Side-chain choices in a minibinder against a BolA-like protein

A histidine on a helix, next to a strand with backbone groups open to hydrogen bonding, marked the binding site on this BolA-like protein from Hypocreomycetidae. The binder was a helical miniprotein of 94 residues.

Target sequence: MSSTSATPLEDAIRAKLTAALSPITLEIYNDSHLHSHHKAMQGVTSKETHFRLVIISDSFAAKMQPARHRMIYALLRDEMAQEGGIHALQLRTLTPDEEKRQQKKKAAEAAAKEAAKETEKAESKTEPTEA

Starting binder sequence: SEEDEELMKEEMKKKLEKTIEFVEKLPLSPEQFKLLKLSLESMAQNLIEEDIDEEEFKERYSVDDFGIDFSEENKKELQKLMKQMFQIAKKYRQ

Here is the predicted structure of the unmutated complex.
Amino acid sequence: MSSTSATPLEDAIRAKLTAALSPITLEIYNDSHLHSHHKAMQGVTSKETHFRLVIISDSFAAKMQPARHRMIYALLRDEMAQEGGIHALQLRTLTPDEEKRQQKKKAAEAAAKEAAKETEKAESKTEPTEA
Amino acid sequence: SEEDEELMKEEMKKKLEKTIEFVEKLPLSPEQFKLLKLSLESMAQNLIEEDIDEEEFKERYSVDDFGIDFSEENKKELQKLMKQMFQIAKKYRQ
Repeated sequence: MSSTSATPLEDAIRAKLTAALSPITLEIYNDSHLHSHHKAMQGVTSKETHFRLVIISDSFAAKMQPARHRMIYALLRDEMAQEGGIHALQLRTLTPDEEKRQQKKKAAEAAAKEAAKETEKAESKTEPTEA
Repeated sequence: SEEDEELMKEEMKKKLEKTIEFVEKLPLSPEQFKLLKLSLESMAQNLIEEDIDEEEFKERYSVDDFGIDFSEENKKELQKLMKQMFQIAKKYRQ
């Protein structure tokens, strides 16, 4: 059993969010390399400063997005506060039902766009030539 | 289209930066600032990724749910800036 990890902040995020939220989905993306040259990163040497999280959990039921964000911030307060810690988080927080509805909405929008494309193509094909 | 998506991302980035600059000037604790920045960045990305209508936006992203006691003047300005980010996303989905 070893406590030495190349990704100690990611490991802490995973452990804390899994324990608190029992998420059906937890994706953790380290985007720190995209931000190493920003003014806010002057003097920071950590390689784990910017994270994007996708969290799908029933624990978000009946909570609006800022309240979900407060919940995540509270769970990760120490990691947000420590030197060389999390400098920025981007959160996508859904319930399983919200994910299902979002996927159905995206599928319907894709189908509508394909139908509109087919109509536009048919109209241009039958357009009469006028002088 | 891919070009419209890139334009939306660039305009959203600029509006988010302006919004964070406004928030930096507010009398917030370091923790309150970090929470607000996290939430605004998350909102901007989610608006890029998911098309929602104005009623859903107002429901999901109420300034009152940050747990921060804003002055009425600052609350109105923050609401305006957040609505502007929503309007950017809708502009490129028309």

At the start, the binder's second helix lay against target residues H69, R70 and Y73 and reached L89, L91 and R92 on the strand. The loop after that helix met target Q102 and K105, while the loop after the third helix covered target M64, Q65 and P66. All structures and effects on binding were computed, by predicting each complex and assessing its interface, and none was measured. Each trial mutated the running best and was compared with it.

Trial 1. D65A, in the loop after the binder's third helix, improved predicted binding. Like the aspartate, the alanine rested against target M64 and P66 and hydrogen-bonded through its backbone to target R70. Binder S62 also came into contact with M64. A methyl group probably suited these nonpolar neighbours better than a carboxylate did. The mutation was carried forward.

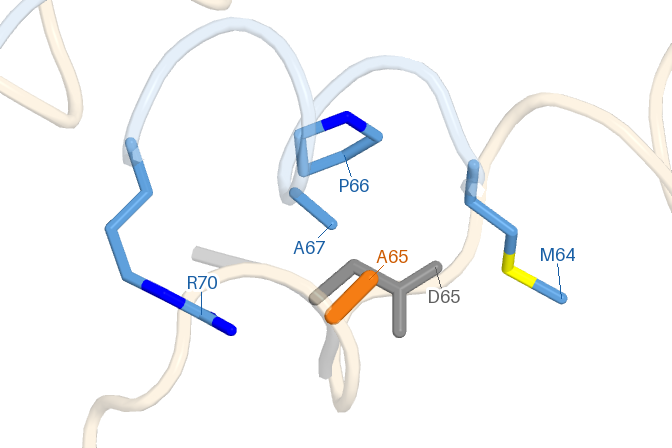
D65A is shown with target M64, P66, A67 and R70, with the old side chain gray, the new one orange and target residues blue. Here and below, any dashes link polar atoms that lie close in one sampled model; the description keeps to bonds found in a majority of the models.

Trial 2. S39Q and S42D, both in the second helix, together ranked far worse. Binder S39 had hydrogen-bonded to target H69, and binder S42 to the backbone of target L91. The mutant could not be placed reliably on the target, so its contacts were unknown. Larger side chains may not have fitted where the serines sat, but neither mutation could be blamed separately.

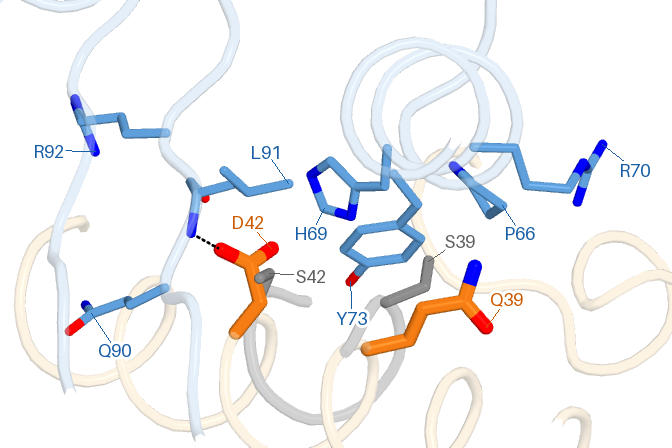
S39Q and S42D are shown with target residues including H69, Y73 and L91.

Trial 3. With E59Y, in the third helix, predicted binding was greatly reduced. Glutamate and tyrosine alike only grazed target M64, so the contacts did not explain the loss.

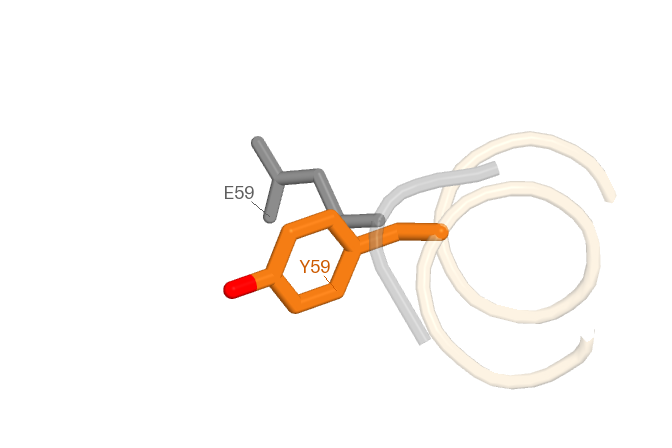
E59Y is shown, with no target residue near enough to draw.

Trial 4. L38M, in the second helix, ranked better. The leucine had nestled against target Y73, L89 and L91, and the methionine kept those partners while also reaching target H69. Its unbranched, flexible chain probably adapted more closely to the largely hydrophobic surface between helix and strand. L38M joined D65A in the running best.

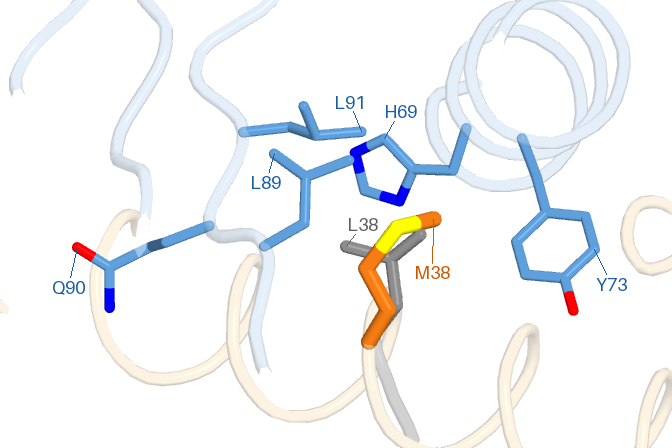
L38M is shown among target H69, Y73, L89, Q90 and L91.

Trial 5. S39L sharply reduced predicted binding. The leucine touched target P66 and H69 but could not replace the serine's hydrogen bond to the histidine. Elsewhere, binder R60 and F66 gained contacts with target Q65 and R70 respectively, and binder E31 lost its packing against target R77. Setting a bulky hydrocarbon against the imidazole in place of a small polar partner was the likely cost.

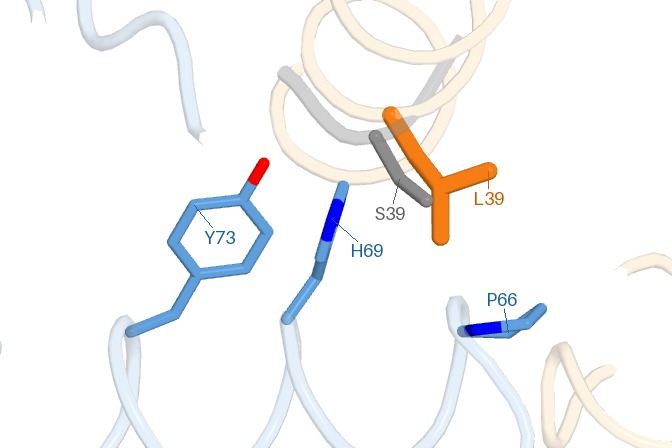
S39L is shown beside target P66, H69 and Y73.

Trial 6. Combining S39D with R60M left predicted binding essentially unchanged. The aspartate kept the hydrogen bond to target H69, added one to target Y73 and formed a salt bridge with target R70. In the third helix, the methionine retained the backbone bond to target Q65 and removed a positive charge near target R101. Lost packing by binder E31 and K34 may have offset these apparent gains. Neither mutation was kept.

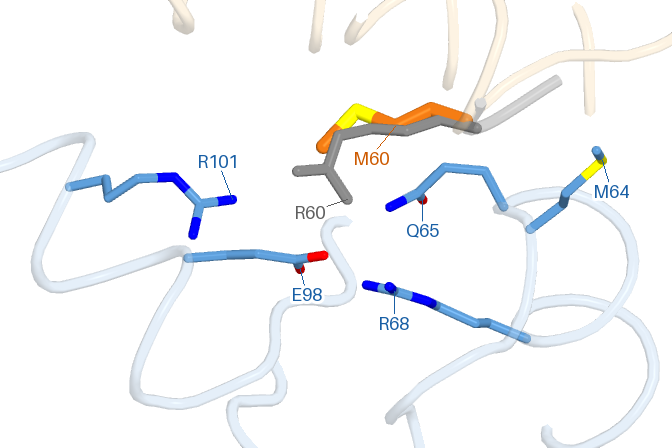
R60M is shown with target M64, Q65, R68, E98 and R101.

Trial 7. The pair S42N and K58I ranked far worse. The asparagine bonded to the backbone of target L89 as well as L91 and touched target Q90, while binder E49 lost its salt bridge to target R92. Binder position 58, in the third helix, scarcely reached target M64 in either form. Extra hydrogen bonds thus did not ensure a better design, although the responsible mutation was not isolated.

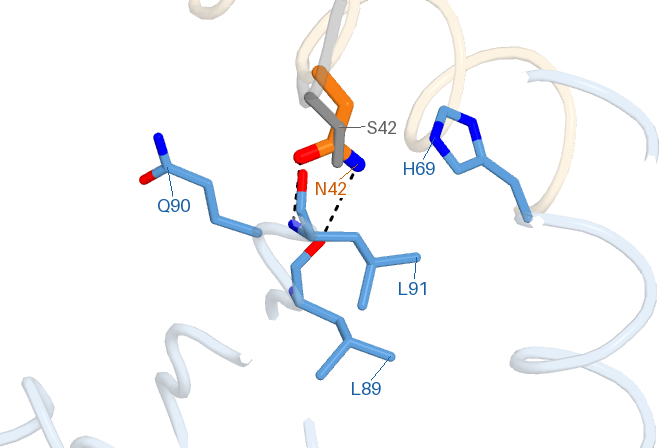
S42N is shown with target H69, L89, Q90 and L91.

Trial 8. When S39G and E41D were made together in the second helix, predicted binding was greatly reduced. Glycine gave up the hydrogen bond and nearly all contact with target H69. Binder position 41 went from no stable contact to brushing target Q90. The lost histidine bond was a plausible cause, but both replacements also tend to weaken helices.

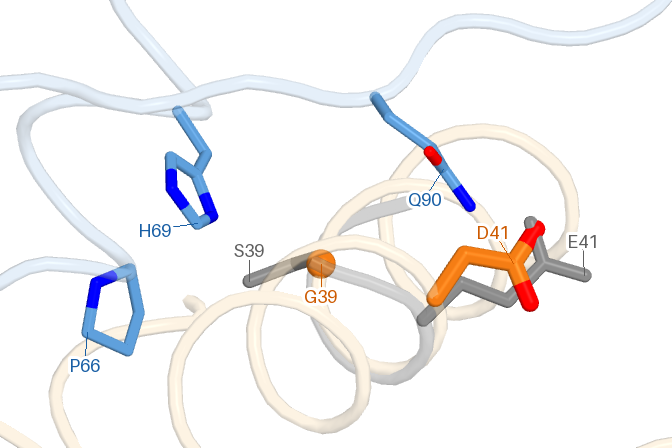
S39G and E41D are shown with target P66, H69 and Q90.

Trial 9. M8K ranked about level with the running best and was not kept. This position lay in the binder's first helix, where neither methionine nor lysine made lasting contact with the target.

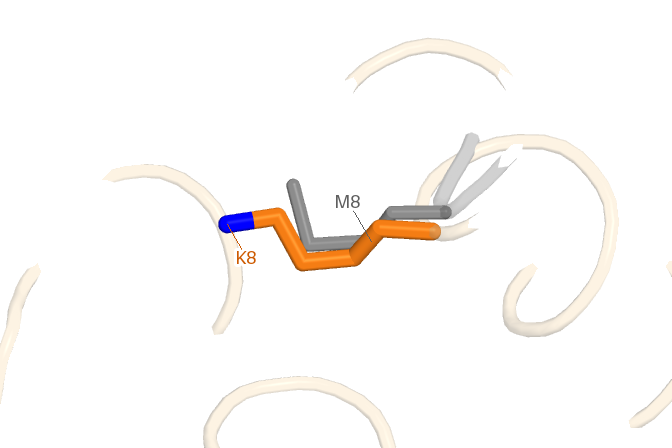
M8K is shown, with no target residue within drawing distance.

Trial 10. S42D, paired this time with K58Y, ranked far worse. No reliable arrangement of the complex emerged to compare with the serine's bond to target L91. Both variants containing S42D had now behaved this way, suggesting that a carboxylate was poorly tolerated against the strand's backbone. Each, however, carried a second mutation.

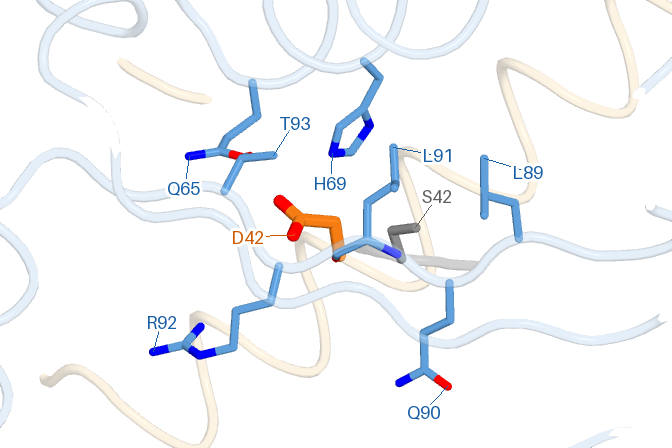
S42D is shown with target residues including H69, L89, Q90 and L91.

Trial 11. Together, M43I and D51V improved predicted binding. In the second helix, the isoleucine leaned on target H69, whereas the methionine had made no consistent contact. In the following loop, the valine kept the backbone bond to target K105, packed against that lysine and added a backbone bond to target Q102. It also removed a negative charge near target E109. Added packing, relieved repulsion or both could have accounted for the gain, and both mutations were carried forward.

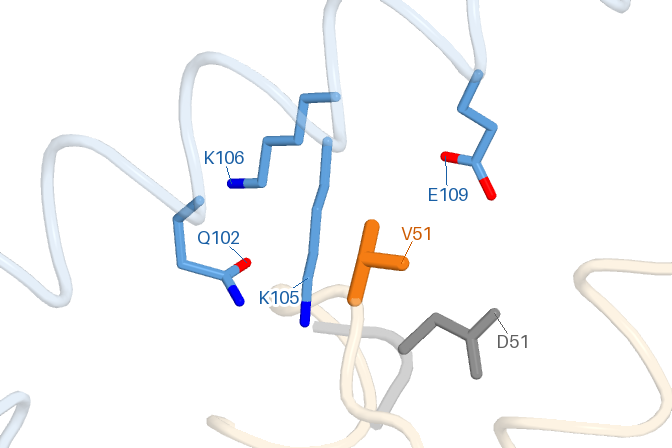
D51V is shown beside target Q102, K105, K106 and E109.

Trial 12. After Q45H, in the second helix, predicted binding was about the same. Histidine lay against target Q90 as glutamine had, so the ring seemed to offer nothing beyond the amide. The glutamine stayed.

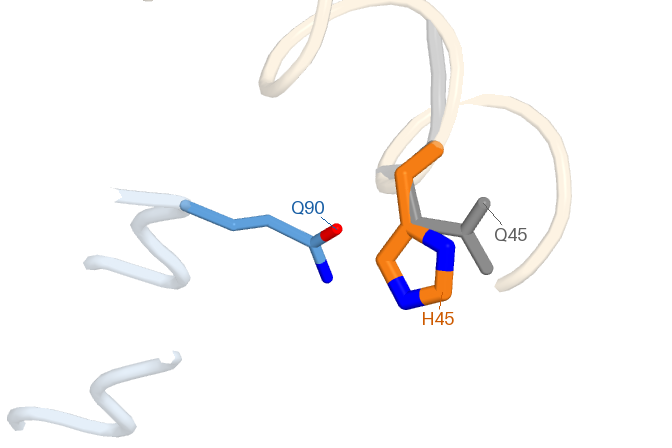
Q45H is shown next to target Q90.

Trial 13. E50L, in the loop after the second helix, made no clear difference to the ranking. The leucine still touched target Q102 but replaced the salt bridge to target R92 with packing. Binder E49 took over that bridge, and binder D53 formed another with target K105, so neighbouring acids may have compensated. The mutation was set aside.

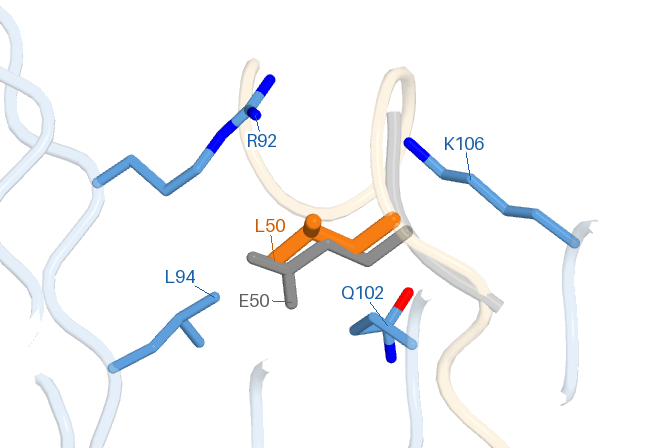
E50L is shown with target R92, L94, Q102 and K106.

Trial 14. S62I, in the loop after the third helix, left predicted binding effectively unchanged and was not adopted. Both side chains rested on target M64, while binder N46 lost its contact with target R92. A larger hydrophobic group brought no evident benefit here.

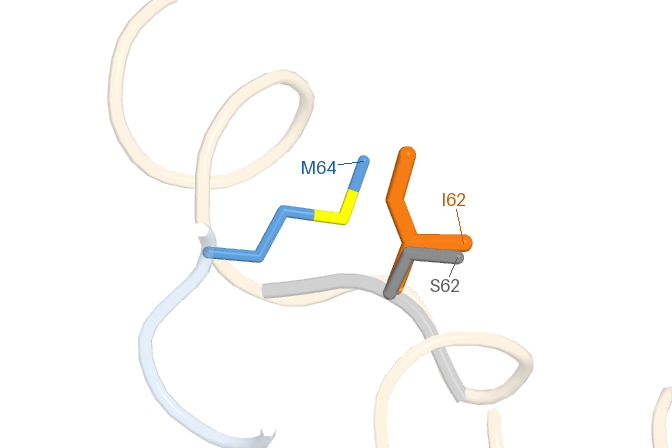
S62I is shown beside target M64.

Trial 15. The loop mutation I52T ranked about the same as the running best. The isoleucine had only skimmed target Q102, so little was apparently lost when the threonine made no regular contact. Binder D53 gained a salt bridge with target K105, but the running best stood.

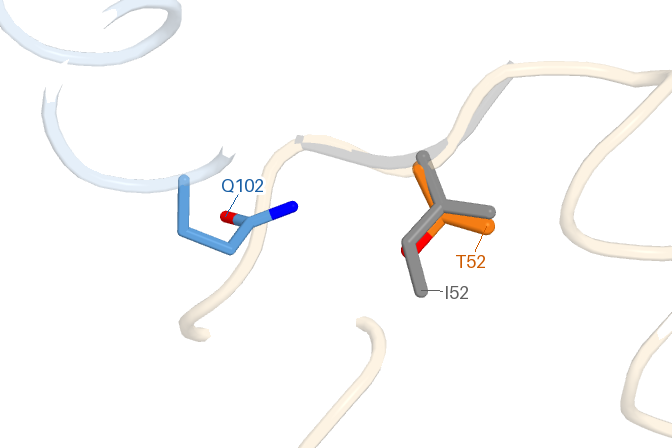
I52T is shown near target Q102.

Trial 16. With Y61L, just after the third helix, predicted binding held roughly steady. Leucine packed against target Q65 as tyrosine had, suggesting that this contact needed neither the ring nor its hydroxyl. Binder E31 lost its salt bridge to target R77. The tyrosine was retained.

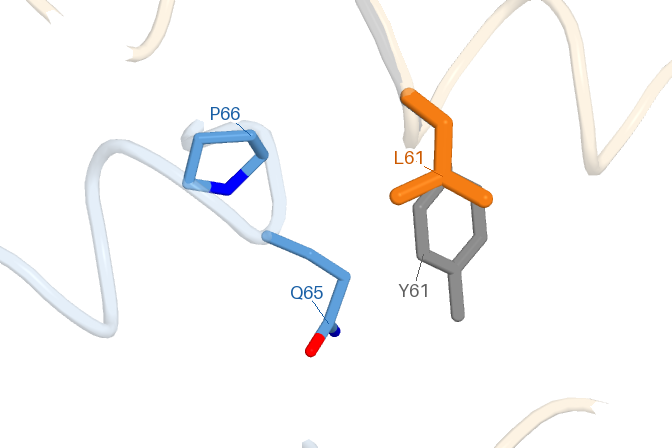
Y61L is shown with target Q65 and P66.

Trial 17. L35W combined with V51E reduced predicted binding. In the second helix, the tryptophan kept the leucine's contact with target Y73 and extended to target R70. The glutamate lost the valine's packing on target K105 and its backbone bond to target Q102, and it put negative charge back near target E109. Repulsion there would agree with trial 11, though the bulky tryptophan could also have contributed.

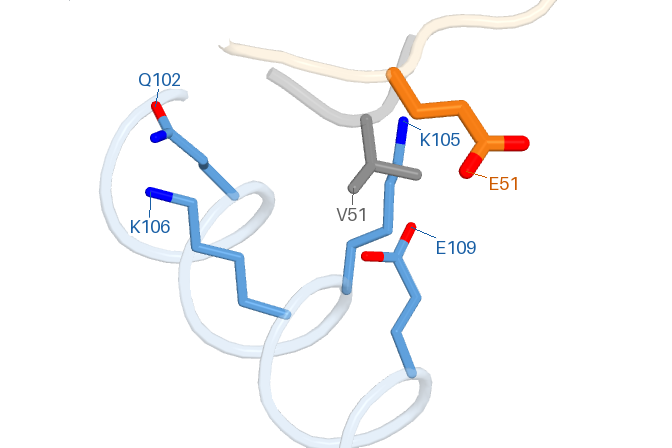
V51E is shown with target Q102, K105, K106 and E109.

Trial 18. N46M and F66I together left the ranking much as it was. In the second helix, the methionine gave up the asparagine's hydrogen bond to the backbone of target L91, kept contact with target R92 and reached target Q65. In the loop, isoleucine covered target P66 as phenylalanine had. New packing may have balanced the lost bond. Neither mutation was kept.

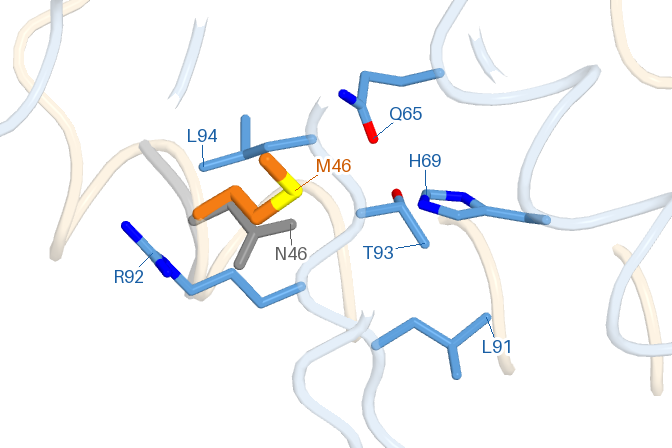
N46M is shown with target residues including Q65, L91 and R92.

Trial 19. For S42T with R60Q, predicted binding was about unchanged. The threonine preserved a hydroxyl, bonded to the backbone of target L89 as well as L91 and touched target H69. The glutamine kept the backbone bond to target Q65, exchanged a salt bridge with target E98 for a hydrogen bond and removed a positive charge near target R68. Both seemed to conserve the main interactions, and neither was adopted.

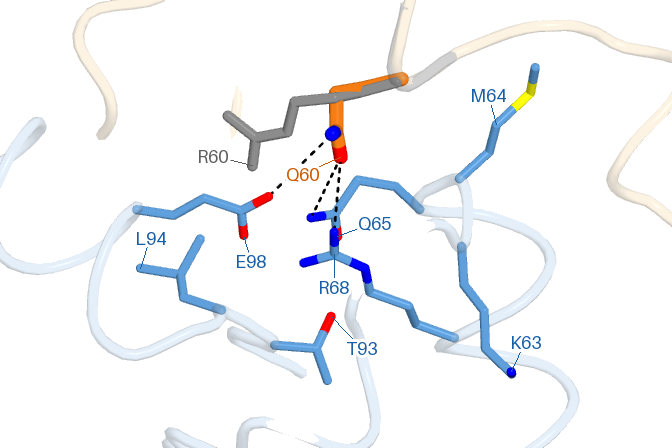
R60Q is shown with target residues including Q65, R68 and E98.

The best design overall was that of trial 11. It carried L38M, M43I, D51V and D65A, ranked far better than the start and had a confidently predicted interface.

Final binder sequence: SEEDEELMKEEMKKKLEKTIEFVEKLPLSPEQFKLLKMSLESIAQNLIEEVIDEEEFKERYSVDAFGIDFSEENKKELQKLMKQMFQIAKKYRQ

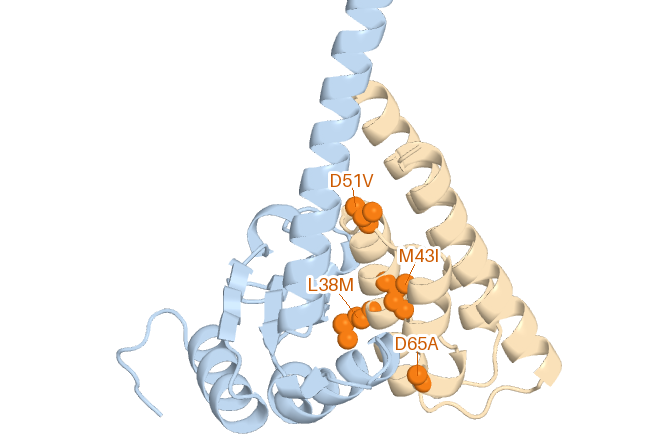
The final complex is shown with the target pale blue, the binder pale orange and the side chains that differ from the start as orange spheres.

The predictions favored a binder helix that presented small polar side chains to target H69 and the adjacent strand. Binder position 39 suited a hydrogen-bonding partner for the histidine: serine served, and aspartate was tolerated in a double mutant. Binder position 42 suited a small hydroxyl, from serine or threonine, facing the backbone of target L91. Hydrophobic packing surrounded this pair, with binder M38 against target Y73, A88 and L89 and binder I43 against H69. In the binder's loops, nonpolar residues were preferred to acids: alanine at 65 beside target M64 and P66, and valine at 51 near target K105 and E109, although the valine's contribution was never separated from that of I43. Binder positions 45, 46, 50, 60, 61, 62 and 66 touched the target but accepted the substitutions tried.

The predictions disfavored leucine at binder position 39 and, for unexplained reasons, tyrosine at 59. On the weaker evidence of paired mutations, they also argued against glycine or glutamine at 39, aspartate or asparagine at 42, and a negative charge at 51.